# Nanobody variants against a MerR-type helix-turn-helix protein

This site asks a binder to combine polar recognition with hydrophobic packing. The target, an HTH MerR-type domain-containing protein from Actinomycetes, presents helices and loops where acidic side chains and exposed backbone lie among leucine, valine and proline. Covering the nonpolar patches means displacing water from their polar neighbours, which then need new partners.

Target sequence: MKIGELSRITGASPRSLRYYEQIGMISSVRQPNGYREYDESTAKVVDTIKSLLDLGFPSALIERVLPCTGEAGPLEGECSGIMARVTEIRDEMDDKARRLLKTRDMLTAFLNLPVS

Starting nanobody (VHH): QVQLQESGGGLVQPGGSLRLSCAASGFTFDSPVMSWVRQAPGEGREWVSYISRSSGFPYYARSVKGRFTIARDNVKNTLYLLMDSLKSDDTAVYYCARAPNAAQVRSDAAHWGQGTQVTVSS

Predicted starting complex, target first:
């Protein structure tokens, strides 16, 4: 598919798509007419990249993680270290989310205090 | 169109070394994950190594780690596999592969070369 169609179905801007390609997360194939085309599977990967970026994952980490999420299981050793790092980040974010929810609940309780 | 052409295979004695090359065209070489895959007669495909563009972090199967080195030359659009301490178990056809994206390195959608034969004989 061309960049315009990939952009339409994923919601990623063409500028974002060019950036993802520049850093190696996606790639295109040059057609005889000179246009670049992306494989159909690329749309799903773009959705994943967008979601991880929106969650605050560093792009360098996403680039290292994506090859380890492939369908045929990881090569031993290298991916386990990367997945352990991803797990650490997930646990850190889970801790932050719990603290935010606790603070929100405390503010709610404060707002419900009787004023006499 | 994507074209991948492997070279550098041959017959070598156990303990010997070879350098495989893969000349690439039809895509922006410095963006995709590139890999080496081997297939021995009567066996399935084995992905032996990956290399990404930006991490510079090569990935190796346990069976070849410490003996094989993957490298890419983005100026010459060439992928390399340096094979040391070769064993008879390394006998296979070696293919260069280009992933369609970073999440599908070991995918049926990968583009493949024609392969180069490596034979390690006693």
């Amino acid at each position: 598919m061309k960049i315009g169609e990939l952009s339409r179905i994923t919601g990623a801007s063409p500028r974002s798509l060019r950036y993802y390609e520049q850093i190696g997360m996606i790639s295109s194939v040059r057609q005889p007419n000179g246009y670049r085309e992306y494989d159909e599977s690329t749309a799903k990967v773009v959705d994943t990249i967008k979601s991880l970026l929106d969650l605050g994952f560093p792009s360098a980490l996403i680039e290292r993680v994506l090859p380890c999420t492939g369908e045929a299981g990881p090569l031993e050793g290298e991916c386990s270290g990367i997945m352990a790092r991803v797990t650490e980040i997930r646990d850190e974010m889970d801790d932050k989310a719990r603290r935010l929810l606790k603070t929100r609940d405390m503010l709610t309780a404060f707002l419900n205090l009787p004023v006499s | 169109q994507v074209q991948l052409q492997e070279s550098g295979g041959g017959l070598v004695q156990p303990g010997g070394s070879l350098r495989l090359s893969c000349a690439a065209s039809g895509f922006t070489f410095d963006s995709p994950v590139m890999s080496w895959v081997r297939q021995a007669p009567g066996e399935g495909r084995e992905w032996v190594s990956y290399i990404s563009r930006s991490s510079g972090f090569p990935y190796y199967a346990r069976s070849v780690k410490g003996r094989f080195t993957i490298a890419r030359d983005n100026v010459k659009n060439t992928l390399y596999l340096l094979m040391d301490s070769l064993k008879s178990d390394d006998t296979a056809v070696y293919y260069c592969a280009r992933a369609p994206n970073a999440a599908q390195v070991r995918s049926d959608a990968a583009h493949w070369g024609q392969g180069t034969q490596v034979t390690v004989s006693s």

All structures and outcomes are computed rather than measured, reflecting how a predictive model rates each variant's interface. Numbering is sequential along each chain and follows no antibody scheme. Each step mutates the parent sequence, meaning the best design so far, and is judged against it.

At the start, the binder's CDR1 lies by target Glu21 and Ser27, while CDR2 faces target Glu63, Arg64 and Leu75. CDR3 reaches target Met25, Ser41, Val45 and Pro67, along with the loop around Ala72.

## Step 1: A103L

Predicted affinity decreases with A103L in CDR3. The binder's Ala103 rests against target Val45 and Leu66, whereas the leucine variant cannot be placed reliably. Leucine suits those neighbours chemically, so the likely obstacle is a lack of room.

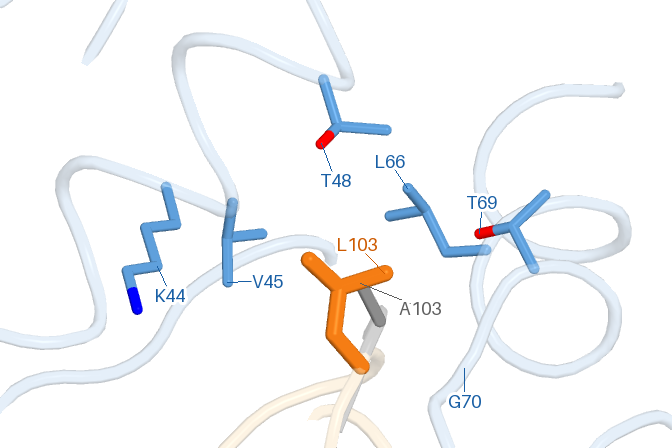
A103L near target Val45, Thr48 and Leu66, with the old side chain gray, the new one orange and target residues blue. Each close-up shows one of several predicted models, with close polar atoms joined by dashes; the description keeps to bonds found in a majority of the models.

## Step 2: P58I

P58I in CDR2 is expected to enhance affinity and is carried forward. Either side chain only grazes target Glu78. Nearby, binder Phe57 gains packing against target Pro67 and Cys68, and binder Ser52 against target Glu63, although some contacts with target Ser27 and Glu78 lapse. Removing proline's backbone constraint may let the neighbouring residues settle more closely.

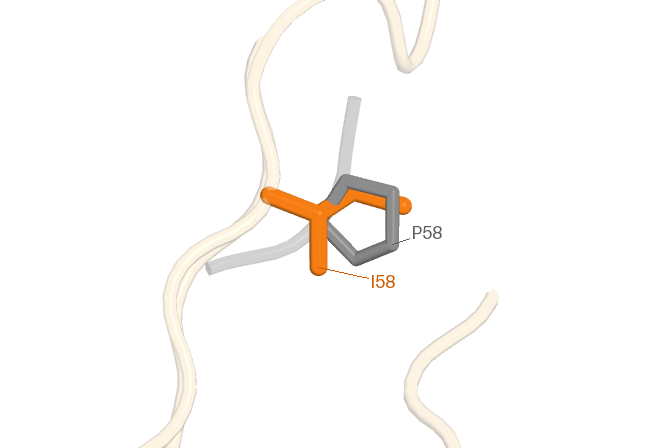
P58I, with no target residue near enough to be drawn.

## Step 3: F57Y

The CDR2 mutation F57Y scores below the parent sequence. Binder Phe57 lies against target Arg64, Pro67, Cys68, Glu78, Cys79 and Ile82. Tyrosine adds a hydrogen bond to Glu78 but retains packing only with Arg64 and Glu78. Satisfying the hydroxyl appears to draw the ring away from its nonpolar partners.

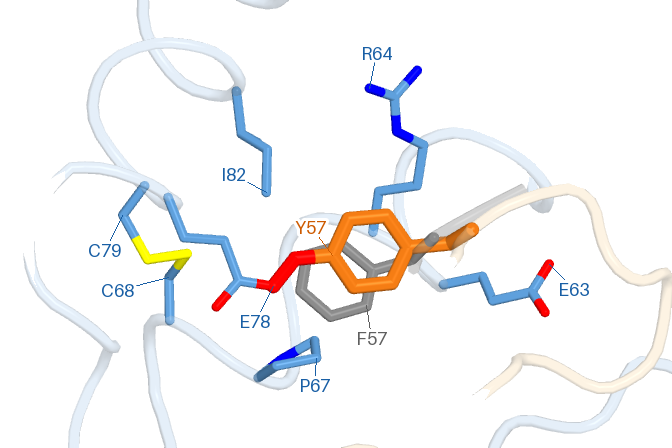
F57Y among target Arg64, Pro67, Cys68, Glu78 and Ile82.

## Step 4: S31D

With S31D in CDR1, predicted affinity decreases sharply. Binder Ser31 hydrogen-bonds to the target backbone at Glu21 and Ile26, and the aspartate variant yields no dependable complex. A plausible cause is the replacement of a hydrogen-bond donor with a negative charge beside a glutamate.

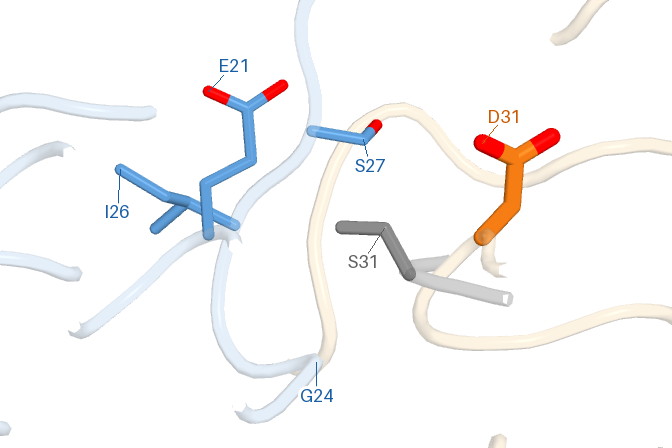
S31D beside target Glu21, Gly24, Ile26 and Ser27.

## Step 5: Y50I

Y50I in CDR2 scores above the parent sequence and is kept alongside P58I. Binder Tyr50 only brushes target Pro67, and isoleucine is similarly marginal against target Leu75. The gains appear in CDR3, where Val105 packs against target Pro67 and Arg106 meets target Leu75 and hydrogen-bonds to the backbone of Pro74. A smaller residue may give CDR3 room, outweighing contacts lost with target Cys68 and the Ser27 backbone.

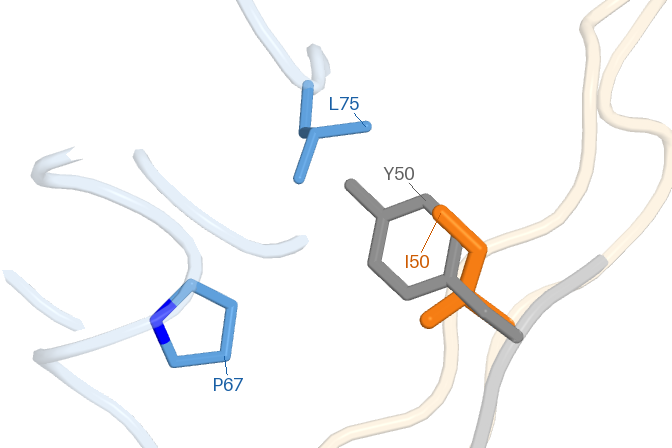
Y50I with target Pro67 and Leu75.

## Step 6: F57I

F57I is expected to reduce affinity greatly. In this parent sequence, binder Phe57 spans target Arg64, Pro67, Leu75, Glu78 and Ile82. With isoleucine the binding geometry is uncertain, which suggests that hydrophobicity cannot replace the reach and flat face of the ring.

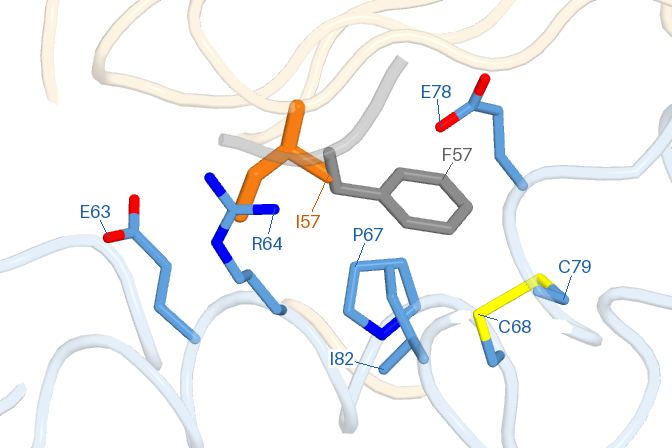
F57I near target Arg64, Pro67, Glu78 and Ile82.

## Step 7: R53S

R53S in CDR2 leaves predicted affinity about level and is not adopted. Binder Arg53 touches target Ile23 and Gly24, and its backbone hydrogen-bonds to target Glu63. Serine keeps only the Gly24 contact, while binder Pro32 picks up target Ser27. The arginine's length and charge seem dispensable, even on this acidic surface.

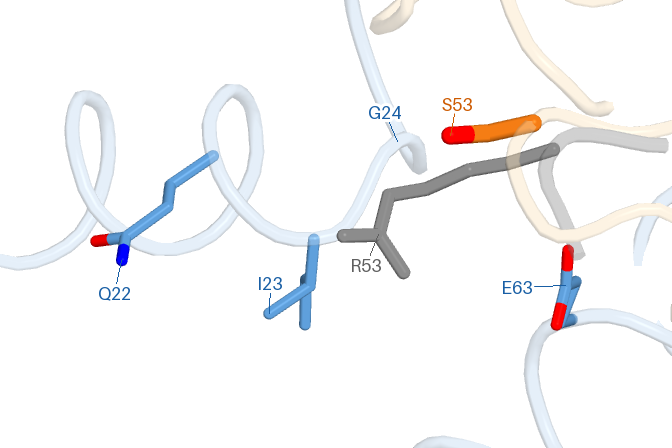
R53S beside target Gln22, Ile23, Gly24 and Glu63.

## Step 8: F57V

Predicted affinity decreases with F57V. Valine reaches target Glu63 and Arg64 but gives up the ring's contacts with Pro67, Leu75, Glu78 and Ile82. Binder Tyr59 and Ile50 gain some packing, while binder Arg53 and Ser54 lose backbone hydrogen bonds to target Glu63. The neighbours apparently cannot make up for the shorter side chain.

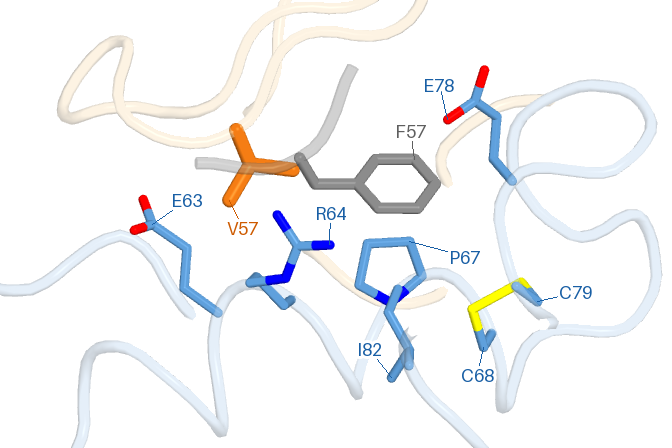
F57V with target Glu63, Arg64, Pro67 and Glu78.

## Step 9: N101T

N101T in CDR3 scores far below the parent sequence. Binder Asn101 hydrogen-bonds to target Ser41 and Thr42 while resting on Val45. Threonine touches target Ile26, Thr42 and Val45 without those bonds, and binder Ser31 and Arg106 also lose bonds to the target backbone. The amide probably helps set the position of the wider interface.

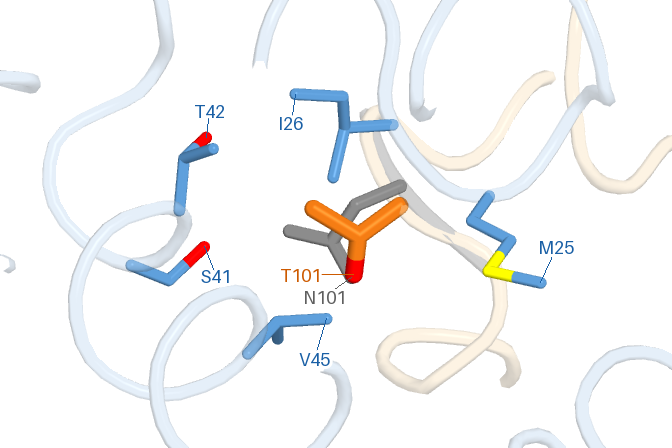
N101T near target Ile26, Ser41, Thr42 and Val45.

## Step 10: N101Y

For N101Y, the decrease in predicted affinity is large. No trustworthy arrangement emerges, so the new contacts are unknown. Tyrosine can form hydrogen bonds, but its hydroxyl presumably projects too far to engage target Ser41 and Thr42 as the compact amide does.

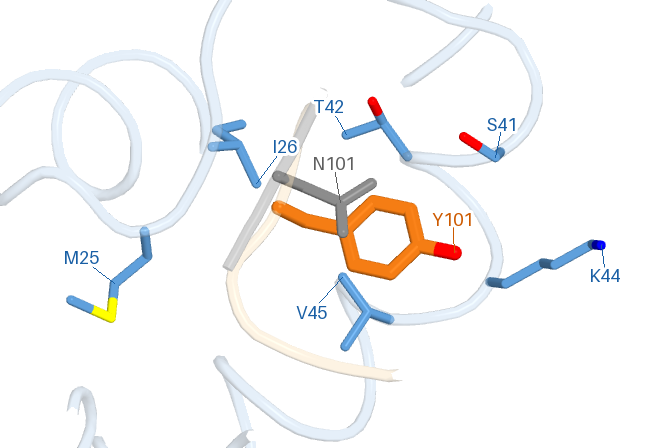
N101Y among target Met25, Ser41, Thr42 and Val45.

## Step 11: P32A

Predicted affinity increases with P32A in CDR1, which joins P58I/Y50I in the parent sequence. Proline and alanine both make only glancing contact with target Ser27. Binder Arg98 regains a hydrogen bond to that residue's backbone, while binder Arg53 loses its bond to target Glu63 and binder Phe57 leaves target Ile82. A less constrained loop may help, but these mixed changes do not clearly explain the gain.

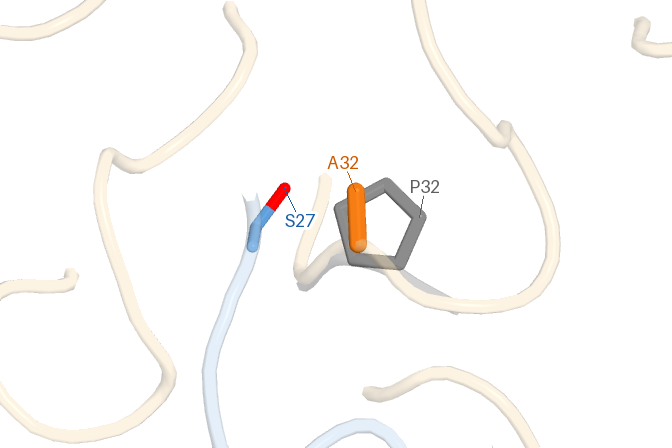
P32A next to target Ser27.

## Step 12: F57I

On the updated parent sequence, F57I is expected to reduce affinity. This time the isoleucine can be placed: it touches target Glu63 and Arg64 but misses Pro67, Leu75 and Glu78. The salt bridge from binder Arg62 to target Glu76 also disappears. As with valine, a branched aliphatic group seems unable to span the patch.

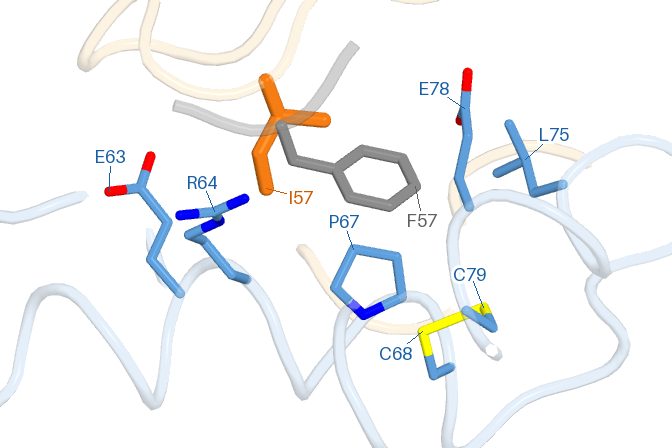
F57I beside target Glu63, Arg64, Pro67, Leu75 and Glu78.

## Step 13: S54R

S54R in CDR2 brings a steep decrease in predicted affinity. Binder Ser54 hydrogen-bonds to target Glu63 through its backbone and hydroxyl. Arginine finds no lasting target contact, and binder Ser52 loses its packing against the same glutamate. Although the charges are complementary, this carboxylate appears to need a short donor held close to the loop.

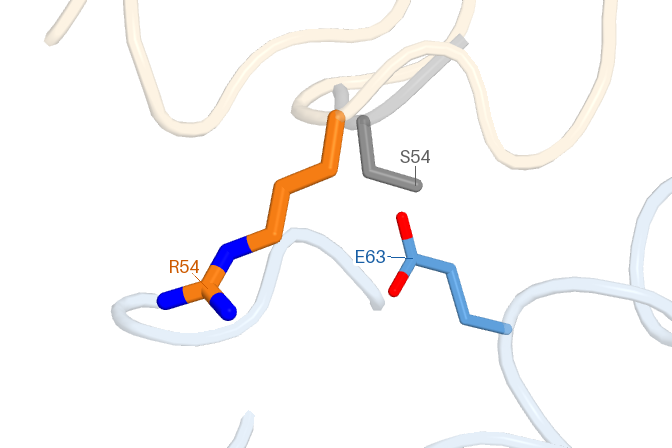
S54R with target Glu63.

## Step 14: N101T

With P32A in place, N101T scores below the parent sequence. Threonine sits against target Thr42 and Val45 but again lacks asparagine's hydrogen bonds to Ser41 and Thr42. Added backbone bonds from binder Arg53 and Pro100 do not compensate, supporting a specific role for the amide.

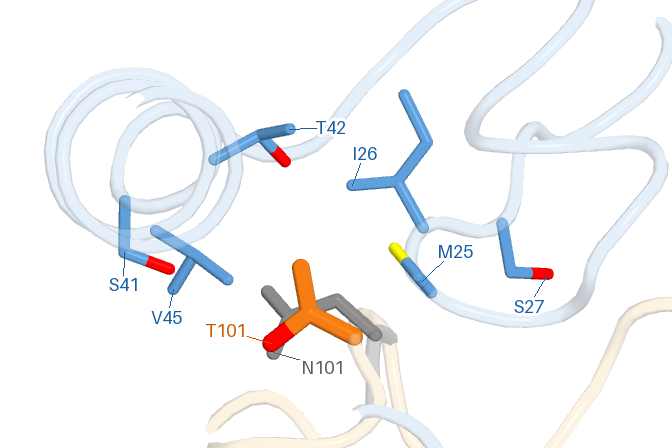
N101T beside target Ser27, Ser41, Thr42 and Val45.

## Step 15: A99D

A99D in CDR3 is expected to reduce affinity substantially. Binder Ala99 scarcely reaches target Ser27, and the variant has no reliable placement, so contacts do not explain the loss. A carboxylate here might disturb the shape of the loop itself.

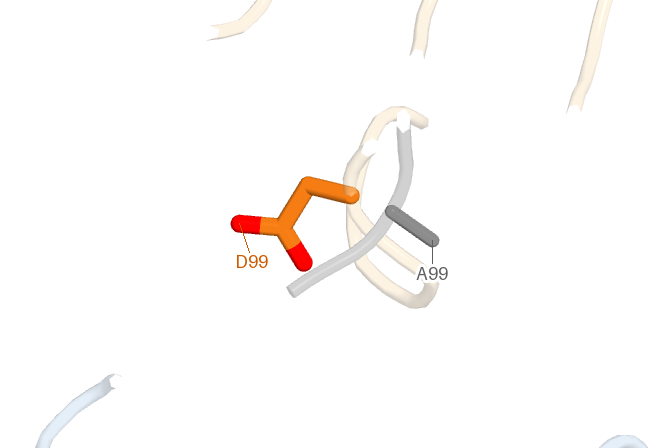
A99D laid onto the parent sequence's pose, with no target residue close enough to be drawn.

## Step 16: P100Q

The CDR3 mutation P100Q scores far below the parent sequence. Glutamine preserves proline's contact with target Asp39, but binder Asn101 loses its hydrogen bond to target Thr42, and binder Ala102 and Ser31 lose theirs to the backbone of target Met25 and Glu21, respectively. New bonds elsewhere fail to offset this. This proline probably holds CDR3 in a shape that aligns its neighbours.

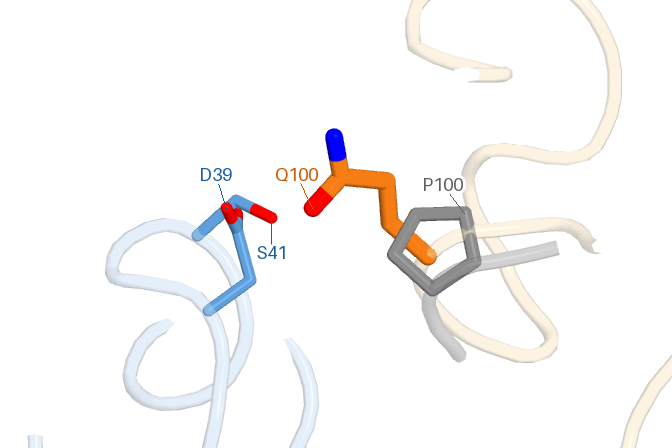
P100Q near target Asp39 and Ser41.

## Step 17: V105A

V105A in CDR3 decreases predicted affinity. Binder Val105 leans on target Pro67, whereas alanine maintains no target contact. With other contacts unchanged, lost nonpolar packing is the simplest explanation.

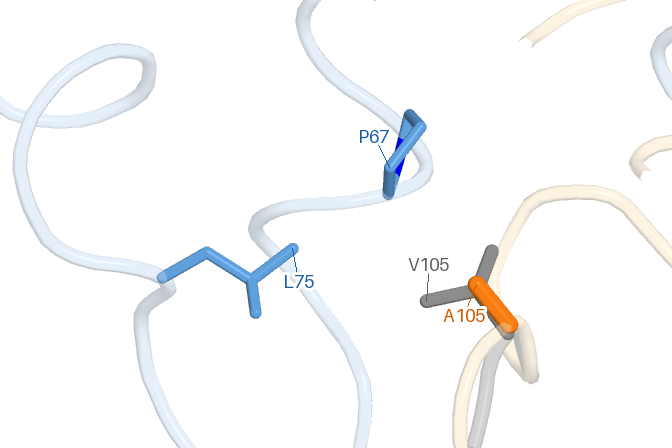
V105A with target Pro67 and Leu75.

## Step 18: I50F

I50F is expected to reduce affinity. Where isoleucine merely skims target Leu75, phenylalanine packs directly against target Pro67, and binder Val105 loses its own contact there. Together with the tyrosine comparison, this suggests that a ring at binder position 50 crowds CDR3.

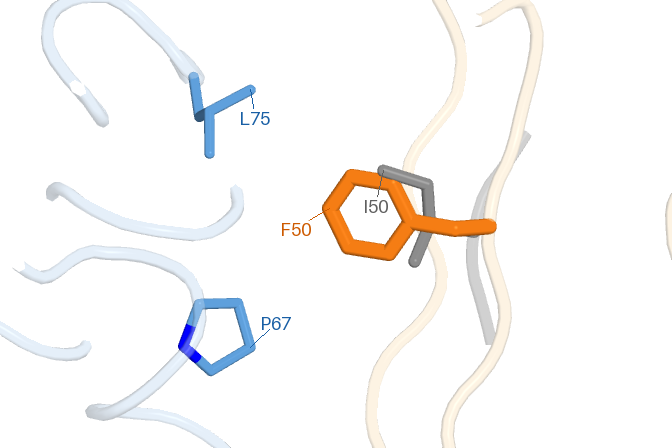
I50F beside target Pro67 and Leu75.

## Step 19: S31D

Applied after Y50I and P32A, S31D scores below the parent sequence. Binder Ser31 packs against target Glu21 and hydrogen-bonds to its backbone. Aspartate instead puts a negative charge near that glutamate, consistent with the repulsion inferred earlier.

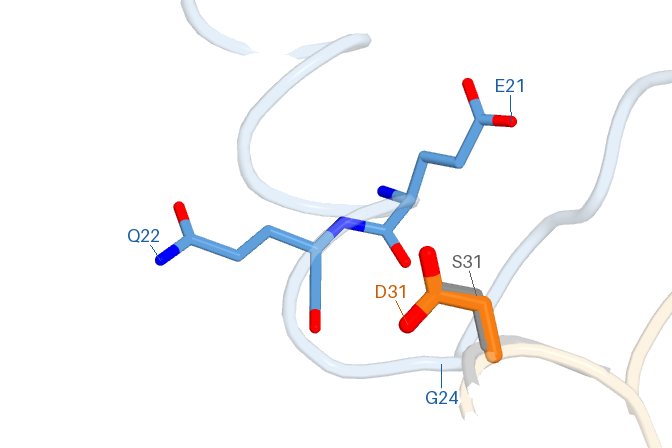
S31D near target Glu21, Gln22 and Gly24.

## P32A/Y50I/P58I and what the target wants

The best design overall is P32A/Y50I/P58I. It scores far above the start, although its predicted interface is only moderately confident.

Final sequence: QVQLQESGGGLVQPGGSLRLSCAASGFTFDSAVMSWVRQAPGEGREWVSIISRSSGFIYYARSVKGRFTIARDNVKNTLYLLMDSLKSDDTAVYYCARAPNAAQVRSDAAHWGQGTQVTVSS

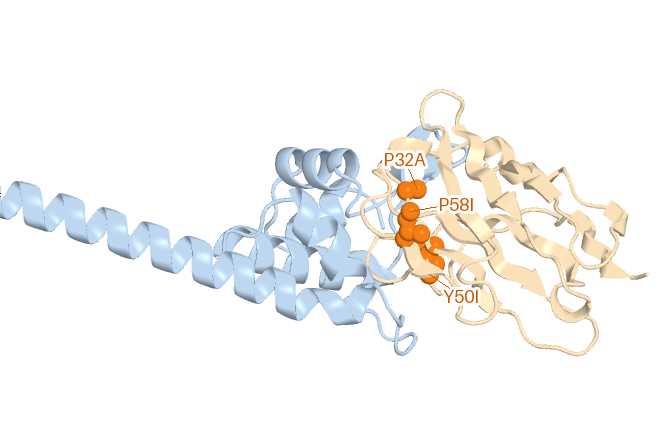
The whole final complex, with the target pale blue, the binder pale orange and the P32A/Y50I/P58I side chains as orange spheres.

In CDR2, the predictions favor phenylalanine at position 57, covering target Arg64, Pro67, Leu75 and Glu78, and short donors around target Glu63, supplied by binder Ser52 and Ser54. In CDR3, they favor Pro100, probably for loop shape, and the Asn101 amide for target Ser41 and Thr42. Nonpolar contacts appear sensitive to size, with binder Ala103 suited to target Val45 and binder Val105 to target Pro67. In CDR1, neutral Ser31 is preferred beside target Glu21.

The retained residues, binder Ala32, Ile50 and Ile58, hardly touch the target and seem to work by letting their neighbours fit. The predictions argue against aspartate at binder positions 31 and 99, aromatic rings at 50, arginine at 54, leucine at 103, and tyrosine or branched aliphatic residues at 57. Proline needs judging position by position: replacing it is favored at 32 and 58, and keeping it is favored at 100.